# Substitutions in a minibinder against a Fis family transcriptional regulator

Target, a bacterial Fis family transcriptional regulator: MYQLTLTIPEETVLALNVKPEQLQGEVLLAAAMKLYELGKLSSGAAANLAGIPKVVFLSQLAKYNISTFKLTEAELIEDLARA

Starting binder: MSKEEKLKEIKSLLKEIAKEAKDPSTKRFLEDVAEYWDELVGLSKGISVDVLLAALKLAKEVLKNPDLSEKIKEKAHALVLRLLGLFFGANSNQ

Predicted starting complex, target first:
């Protein structure tokens, strides 16, 4: 097992607006999702990094995908219907 | 159609939609969701199975239509990704 120590600027912690006990989990989940997206980690390895079960990780990644789109469900369906 | 039958059809549609994906990260994600679908459905908190099923049928029809542009087919995959997020309880306005 490898251990990594991160020094995070106070202003960054404040901007994240998370409690200290949630900080590690938030950072690890974000890293796991990005490394999975980049193809550097399998779903199992990414879930292990995030410290959660694989199916929980996949459900969280699904939610994350919606946050990267600016369109509502209705707007996406409307666009497809016009095609 | 029973809920069990709808969930089986959704799994089948996810596999077909994944096969049509050209973006490797989209393809891998959809394949993983399809593979673990039976376990994942227990985590649903958002839009109904009926809404998801209807939308996936539409996406499949778009993706299988050779007369539609690749830009439109990219929107179909984006719709699928967004709908999966909504199915697991994501906020539609994020």
């Amino acid at each position: 097992m490898y251990q990594l120590t991160l020094t995070i600027p106070e202003e960054t912690v404040l901007a994240l607006n998370v409690k200290p006990e949630q900080l590690q989990g938030e950072v690890l989940l974000a890293a796991a999702m990005k490394l999975y997206e980049l193809g550097k980690l399998s779903s199992g390895a990414a879930a292990n990094l995030a410290g959660i079960p694989k199916v929980v990780f996949l459900s969280q990644l699904a939610k994350y995908n919606i946050s990267t789109f600016k369109l509502t469900e209705a707007e996406l369906i409307e666009d497809l219907a016009r095609a | 159609m029973s809920k069990e039958e709808k969930l089986k059809e959704i799994k089948s549609l996810l596999k077909e939609i994944a096969k049509e994906a050209k973006d490797p990260s989209t393809k891998r994600f959809l394949e993983d969701v399809a593979e673990y679908w039976d376990e994942l459905v227990g985590l649903s908190k958002g839009i109904s199975v009926d809404v998801l099923l209807a939308a996936l049928k539409l996406a499949k029809e778009v993706l299988k239509n050779p007369d539609l542009s690749e830009k439109i087919k990219e929107k179909a995959h984006a719709l699928v990704l967004r709908l999966l997020g909504l199915f697991f309880g994501a906020n539609s306005n994020q």

All structures and binding effects here are computed, and confirming them would take experiments.

## p.Leu40Asn/p.Gly85Ala

Problem: Binder Leu40, in helix 2, rests on target Val55, Leu58 and Ser59, while Gly85, in helix 4, grazes target Ala62 and Lys63. How does replacing both affect binding?

Solution: Predicted affinity decreases sharply, and no reliable complex emerges. Asparagine may suit the nonpolar patch poorly, or alanine may crowd the target; the effects cannot be separated.

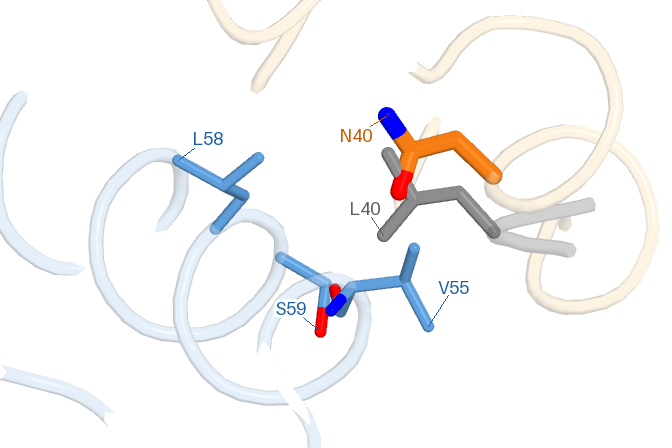
p.Leu40Asn beside target Val55, Leu58 and Ser59, with the old side chain gray, the new one orange and target residues blue. Only one of the repeated predictions is pictured each time, with dashes for its possible hydrogen bonds; the text counts only contacts that most of the models share.

## p.Ala78Ser/p.Leu79Glu

Problem: In helix 4, binder Ala78 brushes target Phe69 and Leu76, and Leu79 lies against target Leu76 and Leu80. What do polar replacements do?

Solution: Predicted binding is essentially unchanged. Ser78 makes no lasting contact, and Glu79 only grazes target Leu80. Binder Lys75 loses its salt bridge and Leu81 its packing. The contacts do not explain this tolerance.

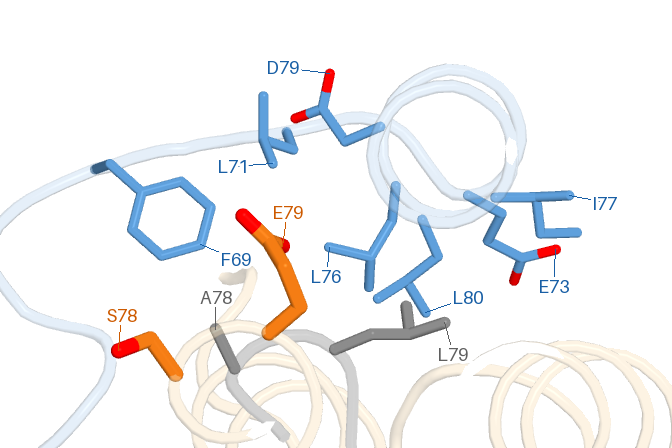
p.Ala78Ser/p.Leu79Glu near target Phe69, Leu76, Asp79 and Leu80.

## p.Glu39Lys

Problem: Binder Glu39, in helix 2, leans on target Val55. Does reversing its charge matter?

Solution: Predicted affinity stays about level. Lysine also touches that valine, suggesting the contact depends on side-chain carbons more than charge.

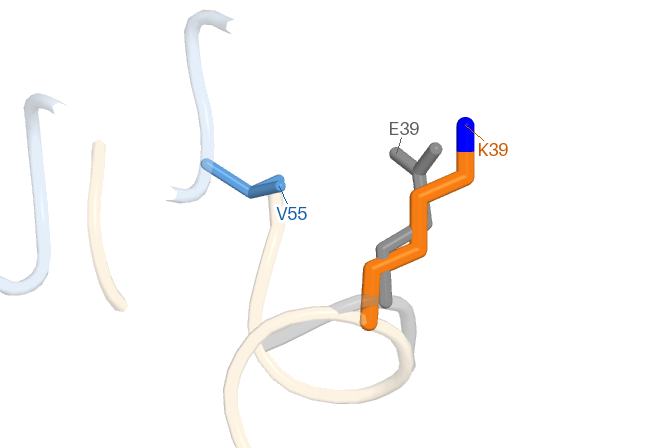
p.Glu39Lys beside target Val55.

## p.Glu39Lys/p.Leu40Phe

Problem: What if that reversal accompanies phenylalanine at binder position 40, where leucine meets target Val55, Leu58 and Ser59?

Solution: The pair is predicted to weaken binding, and the binder's placement becomes uncertain. Since Lys39 alone is neutral, Phe40 is the likely cause, perhaps because its ring fits poorly.

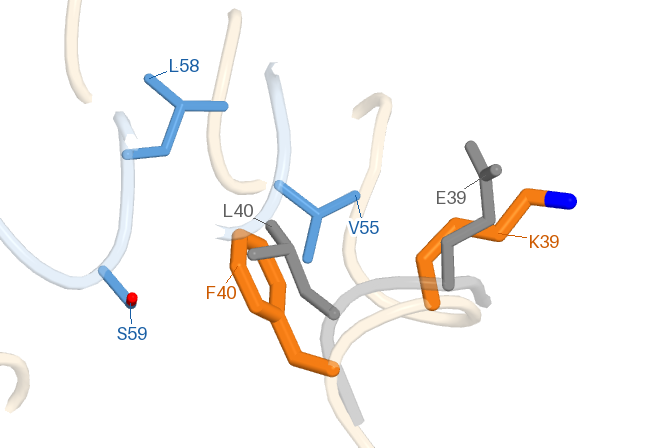
p.Glu39Lys/p.Leu40Phe beside target Val55, Leu58 and Ser59.

## p.Ala76Val/p.Leu81Ile

Problem: Binder Ala76 skims target Leu80, and Leu81 contacts target Phe69. How do two β-branched residues fare in helix 4?

Solution: Predicted binding is weaker, with no dependable docking. Branching near the backbone may strain the helix or its packing, though neither substitution is tested alone.

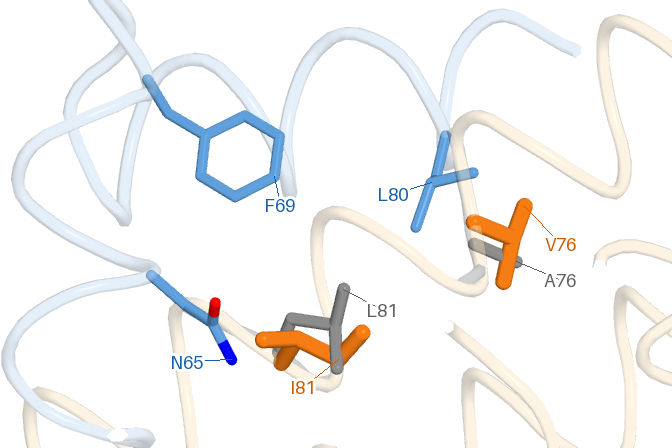
p.Ala76Val/p.Leu81Ile overlaid on the incumbent's pose, near target Asn65, Phe69 and Leu80.

## p.Leu40Glu/p.Leu81Glu

Problem: Binder Leu40 covers target Val55, Leu58 and Ser59, and Leu81 meets target Phe69. What happens when both become glutamate?

Solution: This mutant is predicted to impair binding severely, and its arrangement on the target is unresolved. Stripping water from carboxylates to place them against hydrocarbon is probably costly.

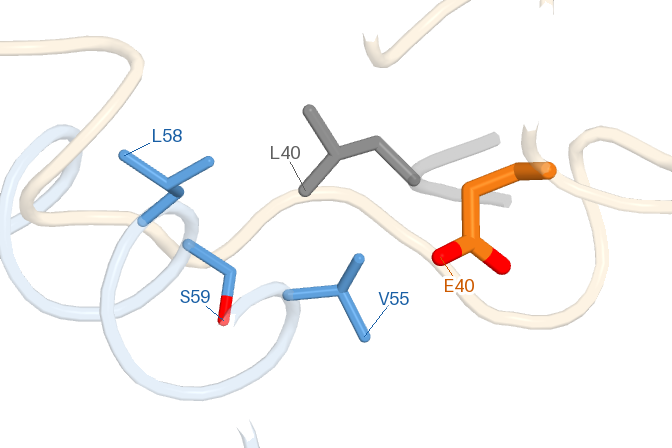
p.Leu40Glu overlaid on the incumbent's pose, beside target Val55, Leu58 and Ser59.

## p.Met1Pro/p.Tyr36Asn

Problem: Binder Met1 has no lasting target contact. Binder Tyr36, in helix 2, hydrogen-bonds to target Lys54 and lies against it, Val55 and Leu58. What follows from replacing both?

Solution: Predicted affinity increases, and this mutant becomes the incumbent. Pro1 stays off the interface, while Asn36 keeps target Val55 and Leu58 but releases Lys54. That hydrogen bond appears dispensable, but the contacts neither explain the gain nor assign it to one substitution.

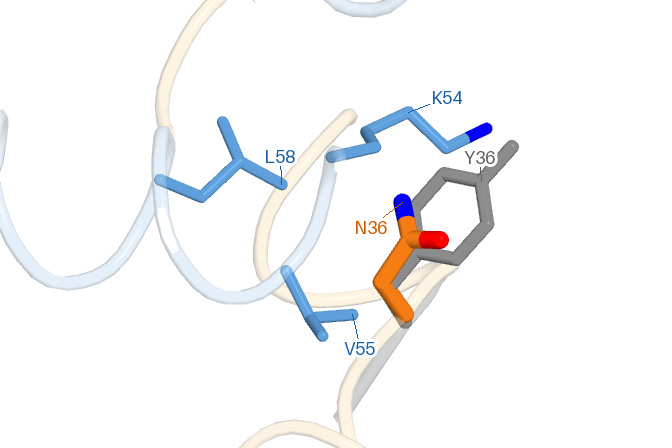
p.Tyr36Asn beside target Lys54, Val55 and Leu58.

## p.Leu68Lys

Problem: In the new incumbent, the binder's loop residue Leu68 makes no persistent target contact. What does lysine do here?

Solution: It is predicted to strengthen binding and is carried forward. Lys68 touches the target's last residue, Ala83, and hydrogen-bonds to its backbone. Binder Ala76, Ala78 and Leu79 also gain packing on target Leu80, Leu76 and Glu73, respectively. The long, amine-tipped side chain may tether the target's end and help seat helix 4.

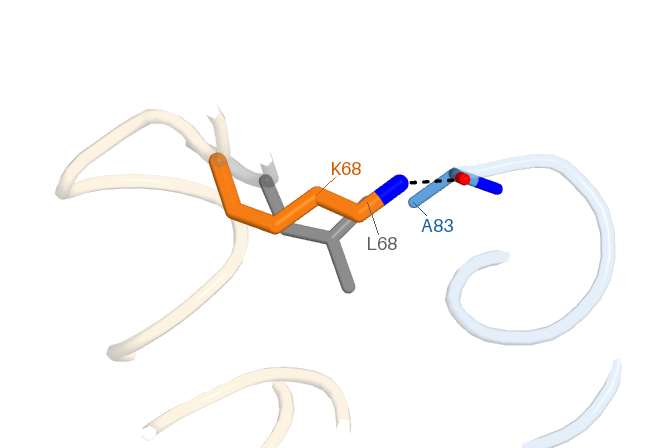
p.Leu68Lys beside target Ala83.

## p.Phe29Asn

Problem: Binder Phe29, in helix 2, nestles among target Tyr36, Leu58, Leu61 and Ala62, with its backbone hydrogen-bonded to that tyrosine. How does asparagine compare?

Solution: Predicted binding is much weaker. Asn29 merely brushes target Tyr36, Leu61 and Asn65, while binder Ile72 and Lys75 lose contacts, including the salt bridge to target Asp79. A small amide probably cannot fill this hydrophobic site.

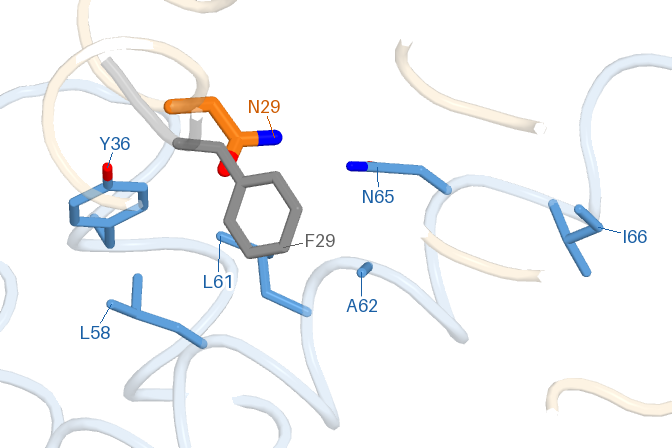
p.Phe29Asn among target Tyr36, Leu58, Leu61, Ala62 and Asn65.

## p.Gly85Leu/p.Phe88Tyr

Problem: In helix 4, binder Gly85 lightly touches target Ala62 and Lys63, and Phe88 covers both plus target Ser59. What does enlarging them do?

Solution: Predicted affinity falls steeply, leaving no trustworthy model of the complex. Both mutants that replace Gly85 fare similarly, hinting at limited space, but each carries a second substitution.

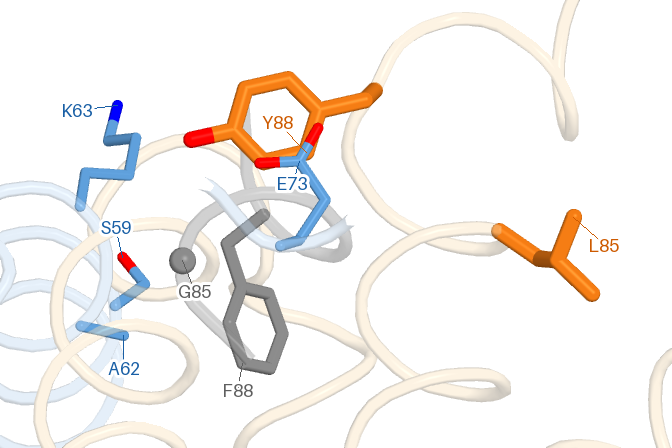
p.Gly85Leu/p.Phe88Tyr overlaid on the incumbent's pose, near target Ser59, Ala62, Lys63 and Glu73.

## p.Ala55Gly

Problem: Binder Ala55, in helix 3, has no sustained contact with the target. What comes of removing its methyl group?

Solution: The substitution is predicted to improve binding and joins the incumbent. Gly55 makes no lasting contact either, and binder Leu83 loses target Glu73. The contacts do not account for the gain; a shift in the binder's own packing is possible.

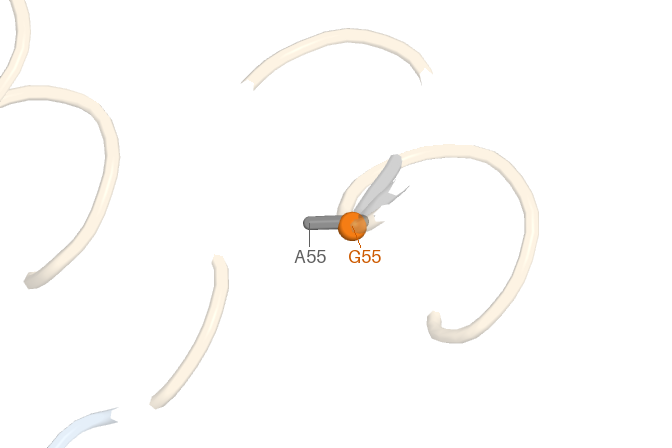
p.Ala55Gly, with no target residue close enough to draw.

## p.Arg82Gln

Problem: Binder Arg82, in helix 4, lies along target Ile66, Thr72 and Glu73 and forms a salt bridge with the glutamate. How does glutamine fare?

Solution: Predicted affinity decreases. Gln82 instead touches target Leu71 and hydrogen-bonds to its backbone, while binder Val62, Lys68 and Lys75 each lose packing. Arginine's reach and charge probably both contribute.

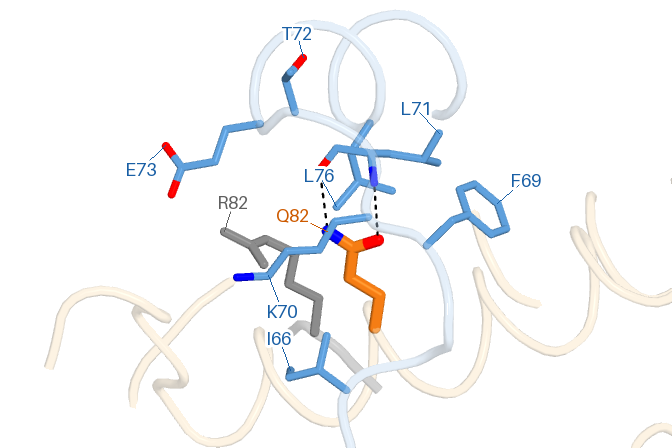
p.Arg82Gln near target Ile66, Leu71, Thr72 and Glu73.

## p.Ser44Ala/p.Lys68Ile

Problem: In the binder's loops, Ser44 has no regular target partner, while Lys68 touches and hydrogen-bonds to target Ala83. What do nonpolar replacements bring?

Solution: Weaker binding is predicted. Ala44 stays off the interface, Ile68 touches target Ala83 without the hydrogen bond, and binder Leu79 and Leu86 lose target Glu73. Together with the earlier leucine, this suggests that lysine's amine matters, although Ala44 may contribute.

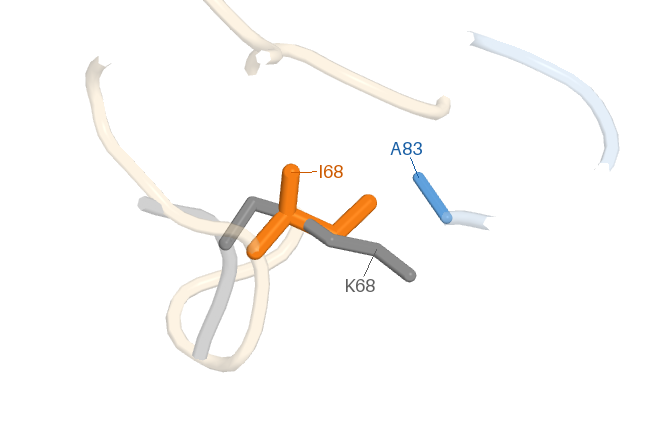
p.Lys68Ile beside target Ala83.

## p.Phe29Tyr/p.Leu79Ala

Problem: Binder Phe29 sits among target Tyr36, Leu58, Leu61 and Ala62, and Leu79 spans target Glu73, Leu76, Ile77 and Leu80. What results from enlarging one and trimming the other?

Solution: The combination is predicted to impair binding. Tyr29 keeps the packing and hydrogen-bonds to the backbone of target Leu58 and Ala62, but binder residues 28 and 29 lose their backbone hydrogen bonds to target Tyr36. Ala79 retains only target Leu80, and neighboring contacts rearrange. Glutamate at 79 is tolerated in an earlier background, so lost packing there is an uncertain explanation; the hydroxyl may also shift helix 2.

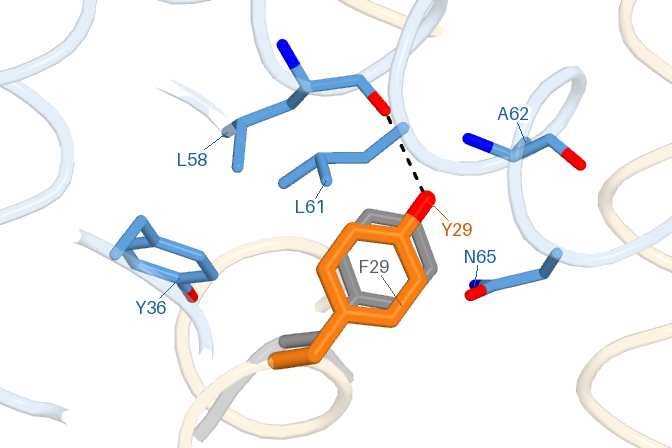
p.Phe29Tyr among target Tyr36, Leu58, Leu61, Ala62 and Asn65.

## p.Lys75Asn/p.Ala76Tyr

Problem: In helix 4, binder Lys75 touches target Leu76 and forms a salt bridge with target Asp79, while Ala76 meets target Leu80. What do asparagine and tyrosine change?

Solution: Predicted affinity drops. Asn75 trades the salt bridge for a hydrogen bond, and Tyr76 still touches target Leu80. Binder Ser25 gains target Glu37, but binder Leu58 and Val62 lose their packing. The ring may displace these helix 3 residues, and the lost charge could also matter.

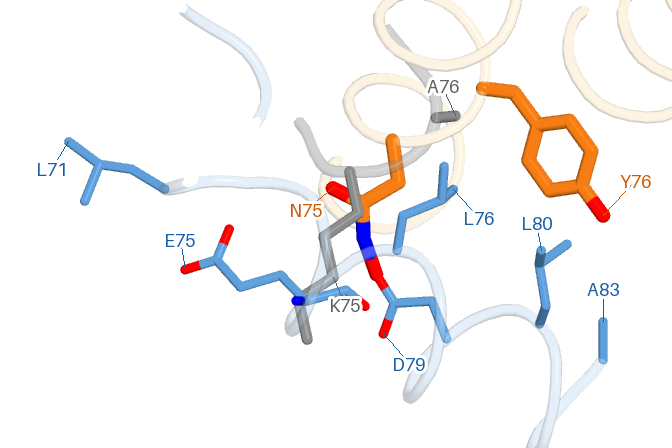
p.Lys75Asn/p.Ala76Tyr near target Leu76, Asp79 and Leu80.

## p.Phe29Leu/p.Val62Phe

Problem: Binder Phe29 contacts target Tyr36, Leu58, Leu61 and Ala62, and Val62, in helix 3, touches target Leu80. What happens with leucine at 29 and phenylalanine at 62?

Solution: Predicted binding is far weaker. Leu29 keeps only target Tyr36 and Leu61, and Phe62 still meets target Leu80. Binder Ser25 and Lys75 gain contacts, while binder Leu58 and Lys68 lose some. An underfilled site at 29, crowding at 62, or both could be responsible.

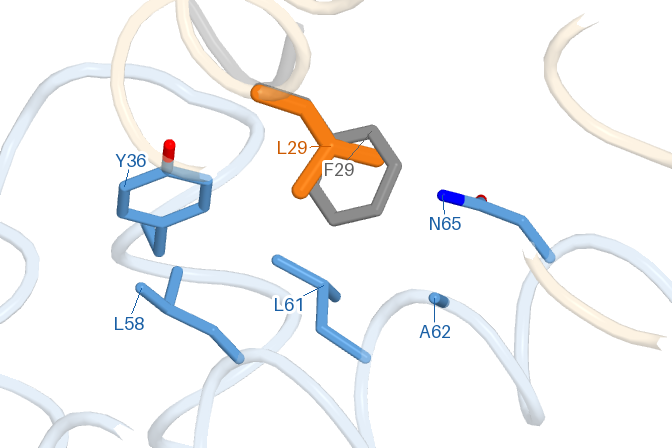
p.Phe29Leu among target Tyr36, Leu58, Leu61, Ala62 and Asn65.

## What the predictions favor

The best design carries p.Met1Pro/p.Tyr36Asn/p.Ala55Gly/p.Leu68Lys. It has a confidently modelled interface and much stronger predicted binding than the starting binder.

Final sequence: PSKEEKLKEIKSLLKEIAKEAKDPSTKRFLEDVAENWDELVGLSKGISVDVLLAGLKLAKEVLKNPDKSEKIKEKAHALVLRLLGLFFGANSNQ

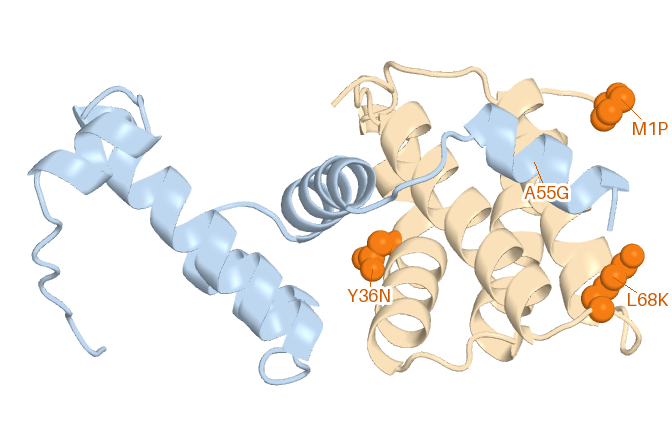
The final complex, with the target pale blue, the binder pale orange and side chains that differ from the start as orange spheres.

On binder helix 2, the predictions favor phenylalanine at 29, among target Tyr36, Leu58, Leu61 and Ala62, and leucine at 40, against target Val55, Leu58 and Ser59. Position 39 accepts either charge, and 36 does not need a ring.

Toward the target's acidic C-terminal end, they favor long, positive binder side chains: Lys68 for the backbone of Ala83, Arg82 for Glu73 and, less certainly, Lys75 for Asp79. Binder Leu81 and Phe88 supply further nonpolar packing, and Gly55 helps for unclear reasons.

The clearest things to avoid are a small polar residue at binder position 29 and glutamine in place of Arg82. Paired substitutions also argue, more tentatively, against replacing Leu40 or adding bulk at 62, 76 and 85.